Researcher: The target is the S1 motif domain of exosome complex component csl4 from Schizosaccharomyces pombe.

Target sequence: GSIVLARVSRINARQATVNISVVDDVCTKDEFQGVIHVQDIRATEKNKVKVQNSFRPGDIVRALVISLGDGSSYFLTTAR

Starting antibody Fv, numbered sequentially along each chain: VH: QITLKESGPTLVKPTQTLTLTCTFSGFSRSGLYGVFSWIRQPPGKALEWLASIIWRGGKLYNPSLKSRLTVTKDTSKNQVVLTMTNMDPVDTATYYCARERHTYFAYWGQGTLVTVSS VL: DIQMTQSPSSLSTSVGDRVTITCRASQDVYDMLAWYQQKPGKAPKLLIYDATKLESGVASRFSGSGSGTDFTFTISSLQPEDVATYFCQQSQYDTFTFGQGTKLEIK

The two are predicted to dock like this:
Amino acid sequence: GSIVLARVSRINARQATVNISVVDDVCTKDEFQGVIHVQDIRATEKNKVKVQNSFRPGDIVRALVISLGDGSSYFLTTAR
Amino acid sequence: QITLKESGPTLVKPTQTLTLTCTFSGFSRSGLYGVFSWIRQPPGKALEWLASIIWRGGKLYNPSLKSRLTVTKDTSKNQVVLTMTNMDPVDTATYYCARERHTYFAYWGQGTLVTVSS
Amino acid sequence: DIQMTQSPSSLSTSVGDRVTITCRASQDVYDMLAWYQQKPGKAPKLLIYDATKLESGVASRFSGSGSGTDFTFTISSLQPEDVATYFCQQSQYDTFTFGQGTKLEIK
């Protein structure tokens, strides 16, 4: 349920990969990896969403943690 | 231990519908947020991605086969199910269940050979 | 769909030799490329991801390079256990596509 600030590092047609540097307004010492799946970008019109129209590498995004993952990446959403 | 196992018929007749089940284990509760895919490999040929089921049931299909494919997830049984209609001898292949990590296939089942013949 | 073309289709070489396999994408896939090893009768195993990054637990003799449309997979010193078919895969676009594979054998 944490809110994070992250920088988009990579995109493809299915997801954006981000580097998380702020968690609940606290800067982290190390960055963590997160993923925003295309279905988690917007709450509405999900079939019209394109990752490349939503994010570019270098963008700063604010996202909600929806899962801590299997130890490789956090799953995030911007659909709020 | 993370495992994936395909099950279903190994022989089907032309025009029949194939149903394959992937049972997964060893993933934490957060494993429900992962992406599972079905991939096939005809004997001696390249792998072909068929379908993916994304967090909370979102689905993606290979456009060349979309009219024949359905993928579903049963979280209570830790299963992903692929249905492929109107099977043809050219669909003879080993069918794999795989789990993606950042759009790469990091975990694979052993595969199941499905033969389509009269 | 994005075509992935591998070269060579097969090769036979000696233990200790350097092996080089190439993969060409029909469109720019940036660095969204993986390499897999598949031994007879087994599922593929991920070796290299993001064109150059070694998957955890994979021997350091395996490496990848390239970006855009041209990619190279290298085994620095071939070992007997490396007999397999090797595949590239692009993950830039919605439809994931794989190369046809390169069958590697020991002389």

Modeller: All structures and binding changes here are computed predictions, not measurements.

Researcher: Heavy-chain Thr103 hydrogen-bonds to target Asn12 and rests against Arg14 and Gln15. Is the target predicted to be bound less tightly after p.Thr103His?

Modeller: Yes, far less tightly. The variant has no reliable modelled pose, so its contacts are unknown. A ring may be too bulky where the small threonine fits.

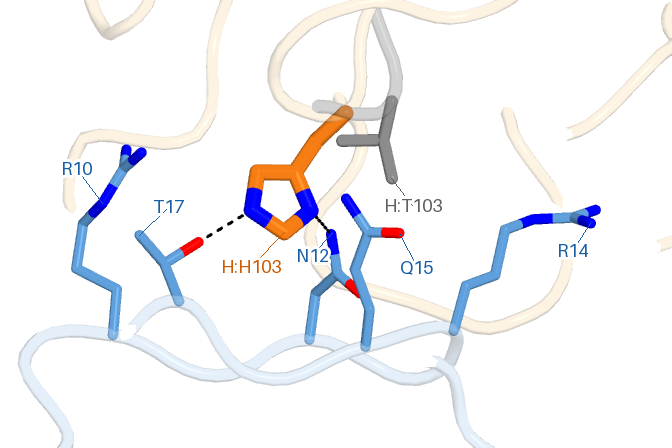
Heavy-chain p.Thr103His, with the old side chain gray, the new one orange, and target residues including Asn12, Arg14 and Gln15 blue. Throughout, dashed lines are the polar contacts of just the one model drawn; some don't hold up in repeat predictions, and the text doesn't count them.

Researcher: Heavy-chain Ile54, in CDR-H2, lies against target His37 and Gln39. Should the p.Ile54Tyr design bind worse than the start?

Modeller: No, it is predicted to bind better and becomes the current lead. Tyrosine contacts target His37 and Asp40 and hydrogen-bonds to the latter. Its broad ring probably covers this patch more fully.

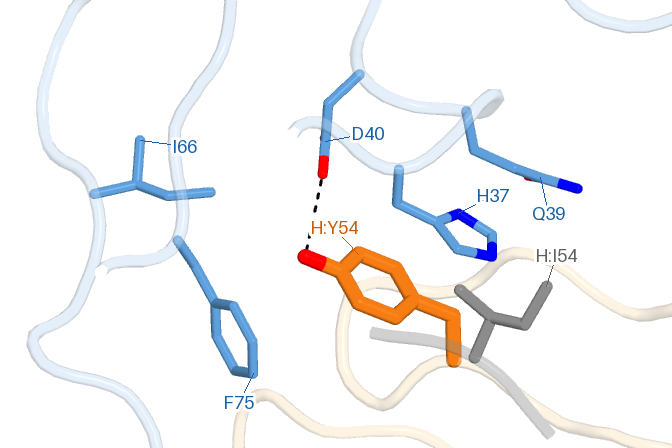
Heavy-chain p.Ile54Tyr beside target His37, Gln39 and Asp40.

Researcher: Heavy-chain His102, in CDR-H3, hydrogen-bonds to target Ser73. Does p.His102Asn sacrifice binding strength?

Modeller: No, predicted strength improves, and the mutation joins the current lead. Asparagine bonds to target Gln15 instead, suggesting that a compact amide suits this polar spot.

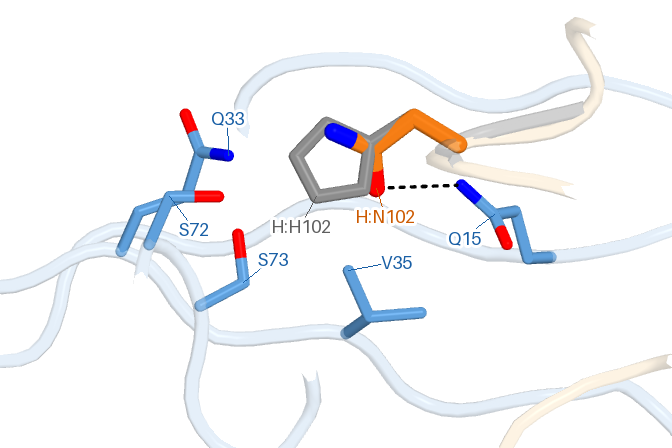
Heavy-chain p.His102Asn with target Gln15, Gln33 and Ser73.

Researcher: Light-chain Phe96, in CDR-L3, sits against target Arg14. Is p.Phe96Leu a downgrade from the current lead?

Modeller: No, it is modelled as essentially a lateral move, so phenylalanine stays. Leucine meets the same arginine and apparently supplies enough nonpolar surface.

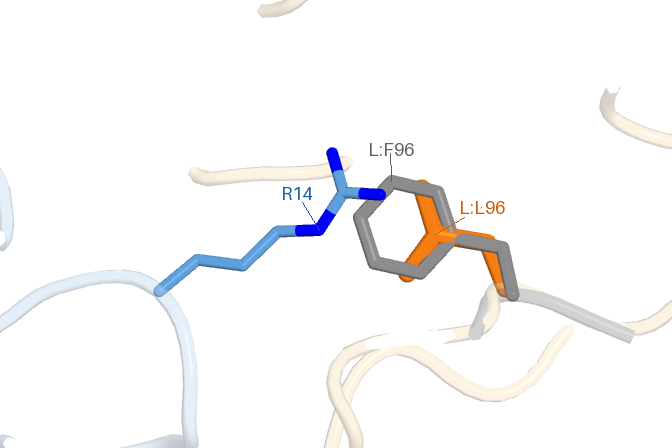
Light-chain p.Phe96Leu beside target Arg14.

Researcher: Heavy-chain Tyr54 now touches target His37, Gln39 and Asp40, hydrogen-bonding to the last. Will the target be held less tightly after p.Tyr54His?

Modeller: Yes, less tightly in the prediction. Histidine keeps the hydrogen bond but no longer packs against target Asp40, while heavy-chain Arg56 leaves target Ile66 and nears the like-charged Lys46. The smaller ring may fill the site less well.

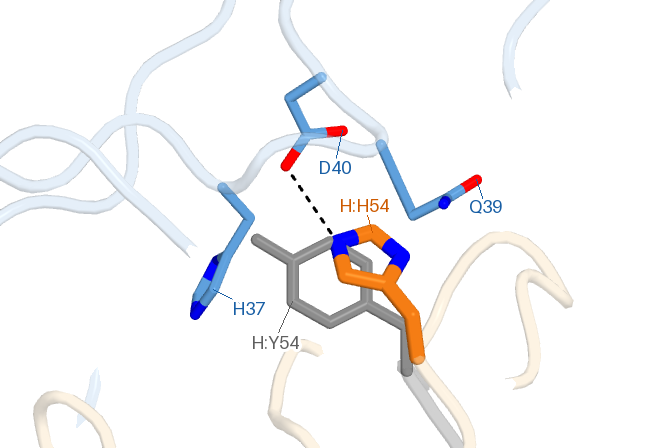
Heavy-chain p.Tyr54His with target His37, Gln39 and Asp40.

Researcher: Heavy-chain Arg56 forms a salt bridge with target Asp40 and leans on Ile66. Should p.Arg56Gly bind worse than the current lead?

Modeller: No, predicted binding is about the same, and arginine stays. Glycine makes no lasting contact, and heavy-chain Tyr54 loses its hydrogen bond to target Asp40. These interactions seem to add little overall.

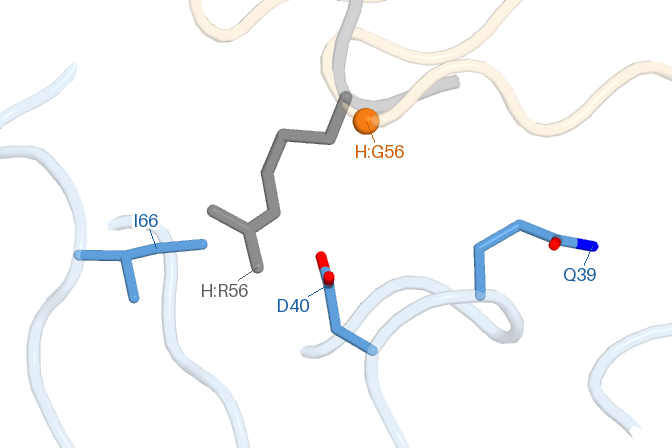
Heavy-chain p.Arg56Gly near target Asp40 and Ile66.

Researcher: Light-chain Met32, in CDR-L1, lies against target Arg10 and Asn12. Does p.Met32Lys cost binding strength?

Modeller: Yes, computed strength falls. Lysine still touches target Asn12 but brings a positive charge close to Arg10, so repulsion is the likely cause.

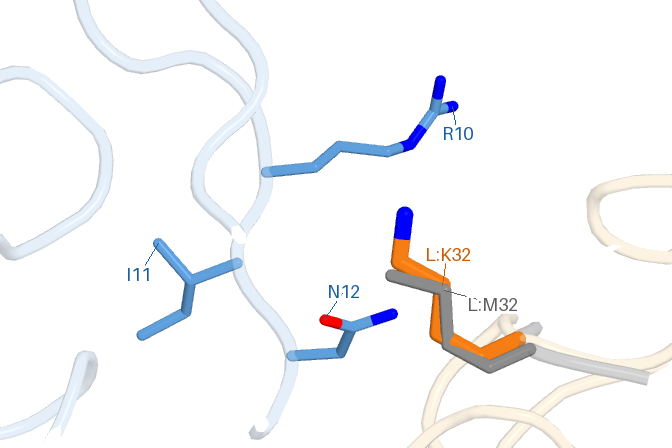
Light-chain p.Met32Lys beside target Arg10, Ile11 and Asn12.

Researcher: Heavy-chain Tyr54 spans target His37, Gln39 and Asp40. Would p.Tyr54Ser count as a downgrade?

Modeller: Yes, a predicted downgrade. Serine only grazes target His37 and Gln39. Heavy-chain Trp55 takes over contact with target Ile66 from heavy-chain Arg56, which nears target Lys46. Serine is probably too short to replace the ring.

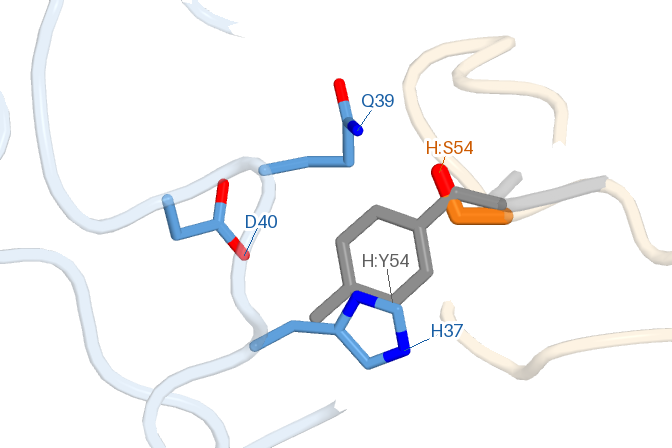
Heavy-chain p.Tyr54Ser facing target His37, Gln39 and Asp40.

Researcher: At that same patch, will heavy-chain p.Tyr54Asp leave the target less tightly bound?

Modeller: Yes, predicted binding is far weaker. Aspartate touches target His37 and Gln39, and heavy-chain Trp55 also reaches that histidine. Heavy-chain Arg56 again leaves target Ile66 and approaches Lys46. Placing an acid near target Asp40 probably compounds the loss of the ring.

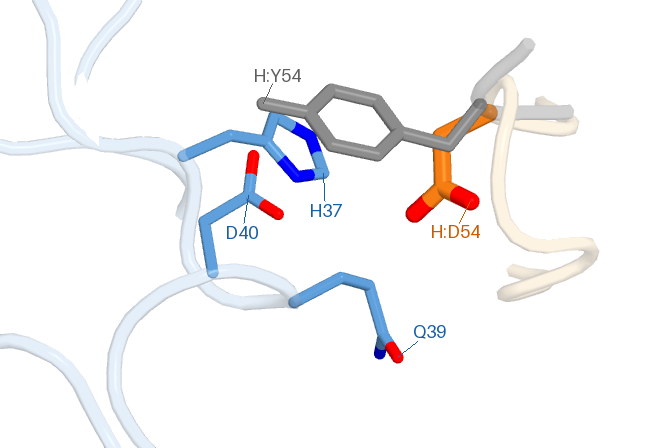
Heavy-chain p.Tyr54Asp near target His37, Gln39 and Asp40.

Researcher: Heavy-chain Arg101, in CDR-H3, rests against target Asp70. Should we expect worse binding from p.Arg101Lys?

Modeller: No, expected binding is about the same, so arginine remains. Lysine merely brushes target Ser72. Keeping a positive charge nearby may suffice, or the original contact may matter little.

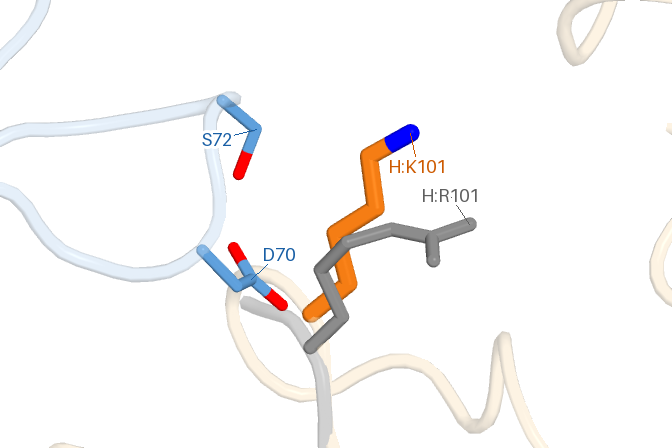
Heavy-chain p.Arg101Lys with target Asp70 and Ser72.

Researcher: Light-chain Asp50, in CDR-L2, lies against target Arg10 and forms a salt bridge with it. Does p.Asp50Tyr give up binding strength?

Modeller: No, modelled strength is preserved, and the current lead is unchanged. Tyrosine still contacts target Arg10 and adds a hydrogen bond to Thr17, plausibly offsetting the lost salt bridge.

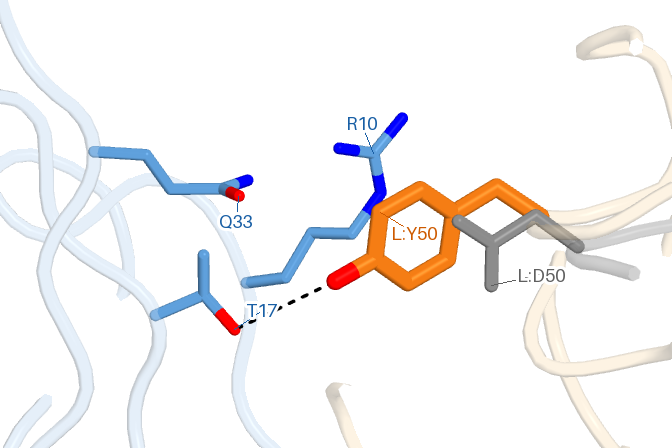
Light-chain p.Asp50Tyr beside target Arg10 and Thr17.

Researcher: Heavy-chain Gly34, in CDR-H1, only just reaches target Phe75. Is p.Gly34Ala a step down?

Modeller: No, the prediction is a sideways step, and glycine stays. Alanine finds no stable contact. Heavy-chain Tyr54 loses its hydrogen bond to target Asp40, and heavy-chain Arg56 its contact with target Ile66, again suggesting that both are dispensable.

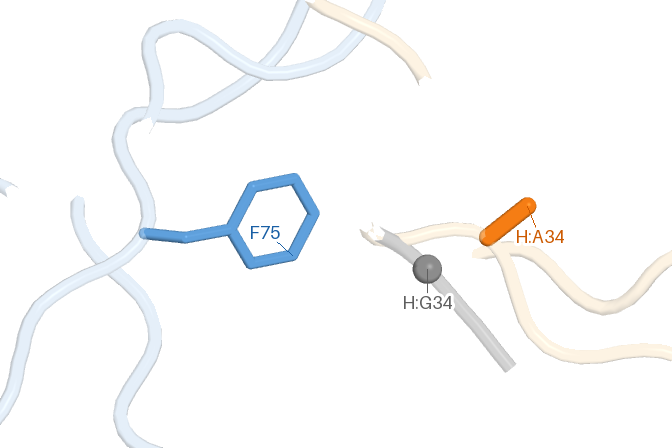
Heavy-chain p.Gly34Ala near target Phe75.

Researcher: Light-chain Met32 still contacts target Arg10 and Asn12. Will the target be bound less tightly after p.Met32Trp?

Modeller: No, more tightly by prediction, making this design the current lead. Tryptophan covers target Arg10, Ile11 and Asn12 and hydrogen-bonds to the Ile11 backbone. Heavy-chain Arg101 also gains a salt bridge with target Asp70. The indole probably helps by combining a wide face with a hydrogen-bond donor.

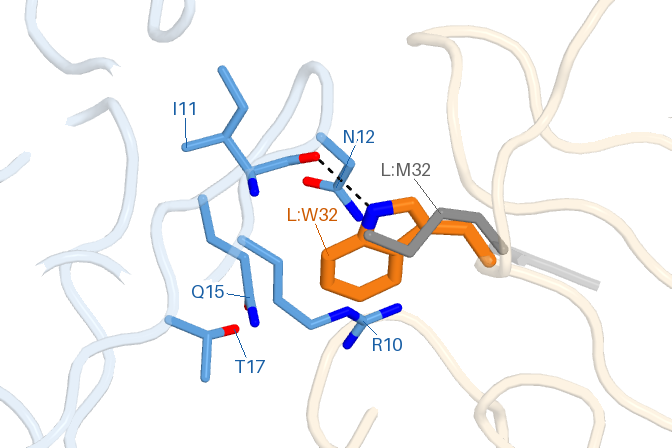
Light-chain p.Met32Trp with target Arg10, Ile11 and Asn12.

Researcher: Heavy-chain Tyr54 retains its contacts with target His37, Gln39 and Asp40. Should p.Tyr54Asn bind worse than the current lead?

Modeller: Yes, it is predicted to bind worse. Asparagine hydrogen-bonds to target Gln39 but lacks the ring's packing, the likely cost. Heavy-chain Ser30 and Tyr33 also lose target Ser67 and Ile66, respectively, and heavy-chain Arg56 nears target Lys46.

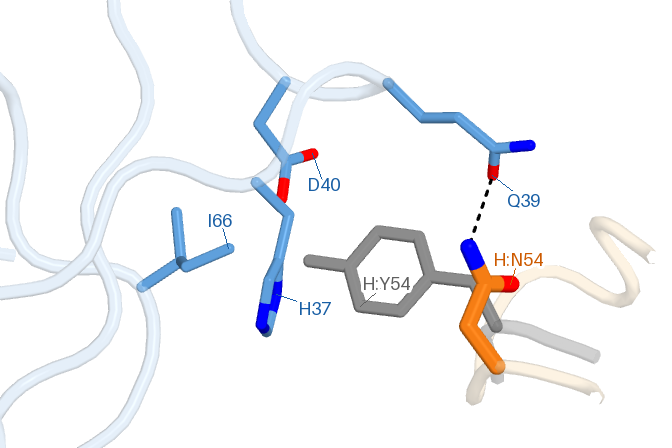
Heavy-chain p.Tyr54Asn beside target His37, Gln39 and Asp40.

Researcher: Light-chain Phe96 still meets target Arg14. With light-chain Trp32 present, is p.Phe96Leu a downgrade?

Modeller: No, it is again a predicted lateral move and is not kept. Leucine preserves the contact, which apparently suffices. The salt bridge to target Asp70 passes from heavy-chain Arg101 to Arg99, heavy-chain Val35 reaches target His37, and heavy-chain Tyr54 loses touch with target Asp40.

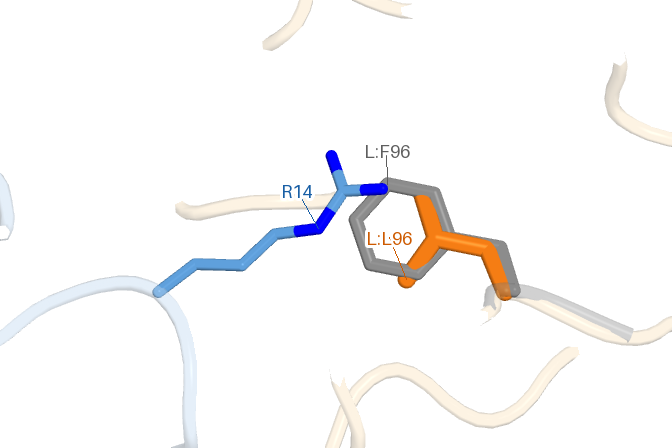
Light-chain p.Phe96Leu with target Arg14.

Researcher: Light-chain Trp32 covers target Arg10 through Asn12 and bonds to the Ile11 backbone. Does p.Trp32Ser sacrifice binding strength?

Modeller: Yes, predicted strength drops. Serine makes only glancing contact with target Asn12, so the lost packing and backbone bond probably explain the decline.

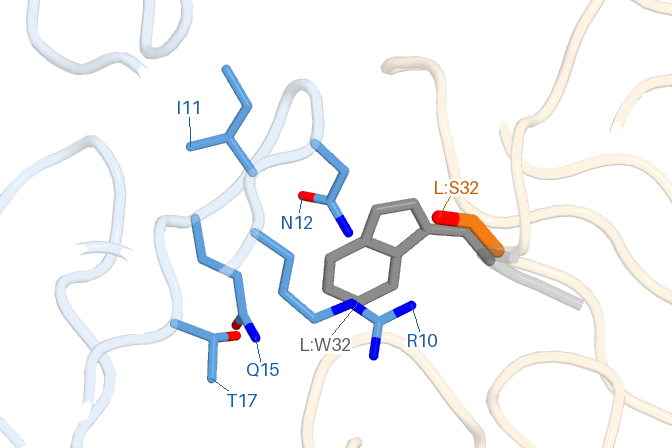
Light-chain p.Trp32Ser near target Arg10, Ile11 and Asn12.

Researcher: Which design ranks best overall?

Modeller: The one carrying heavy-chain p.Ile54Tyr/p.His102Asn and light-chain p.Met32Trp. It is predicted to bind far better than the start, with a confidently modelled interface.

Its sequence is: VH: QITLKESGPTLVKPTQTLTLTCTFSGFSRSGLYGVFSWIRQPPGKALEWLASIYWRGGKLYNPSLKSRLTVTKDTSKNQVVLTMTNMDPVDTATYYCARERNTYFAYWGQGTLVTVSS VL: DIQMTQSPSSLSTSVGDRVTITCRASQDVYDWLAWYQQKPGKAPKLLIYDATKLESGVASRFSGSGSGTDFTFTISSLQPEDVATYFCQQSQYDTFTFGQGTKLEIK

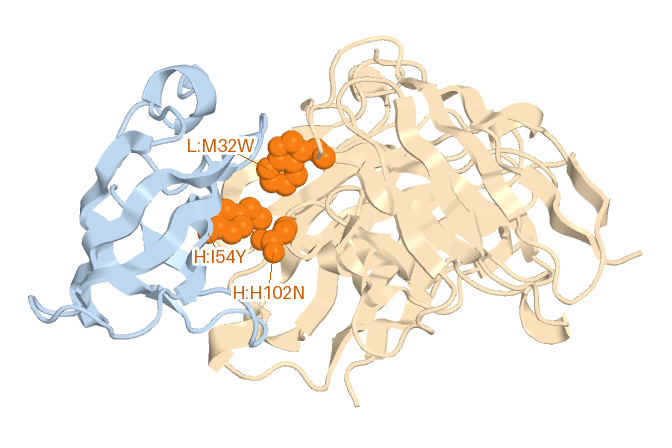
The whole final complex, with the target pale blue, the binder pale orange and side chains that differ from the start as orange spheres.

Researcher: What does this target want from a binder?

Modeller: The predictions favor large aromatics at two sites: tyrosine at heavy-chain 54 over target His37, Gln39 and Asp40, and tryptophan at light-chain 32 along target Arg10 through Asn12. The tyrosine's ring seems more important than its hydrogen bond. In CDR-H3 they favor compact polar residues, with heavy-chain Asn102 bonding to target Gln15 and heavy-chain Thr103 to target Asn12.

Acids pair with two target arginines: heavy-chain Glu100 with target Arg14, and light-chain Asp31 and Asp50 with target Arg10. Of those acids, only Asp50 is varied here, and tyrosine does about as well. Light-chain 96 and heavy-chain 34, 56 and 101 also tolerate the mutations tried.

The predictions disfavor smaller side chains at either aromatic site, especially an acid near target Asp40. They also argue against a positive charge beside target Arg10 and a bulky histidine at heavy-chain 103.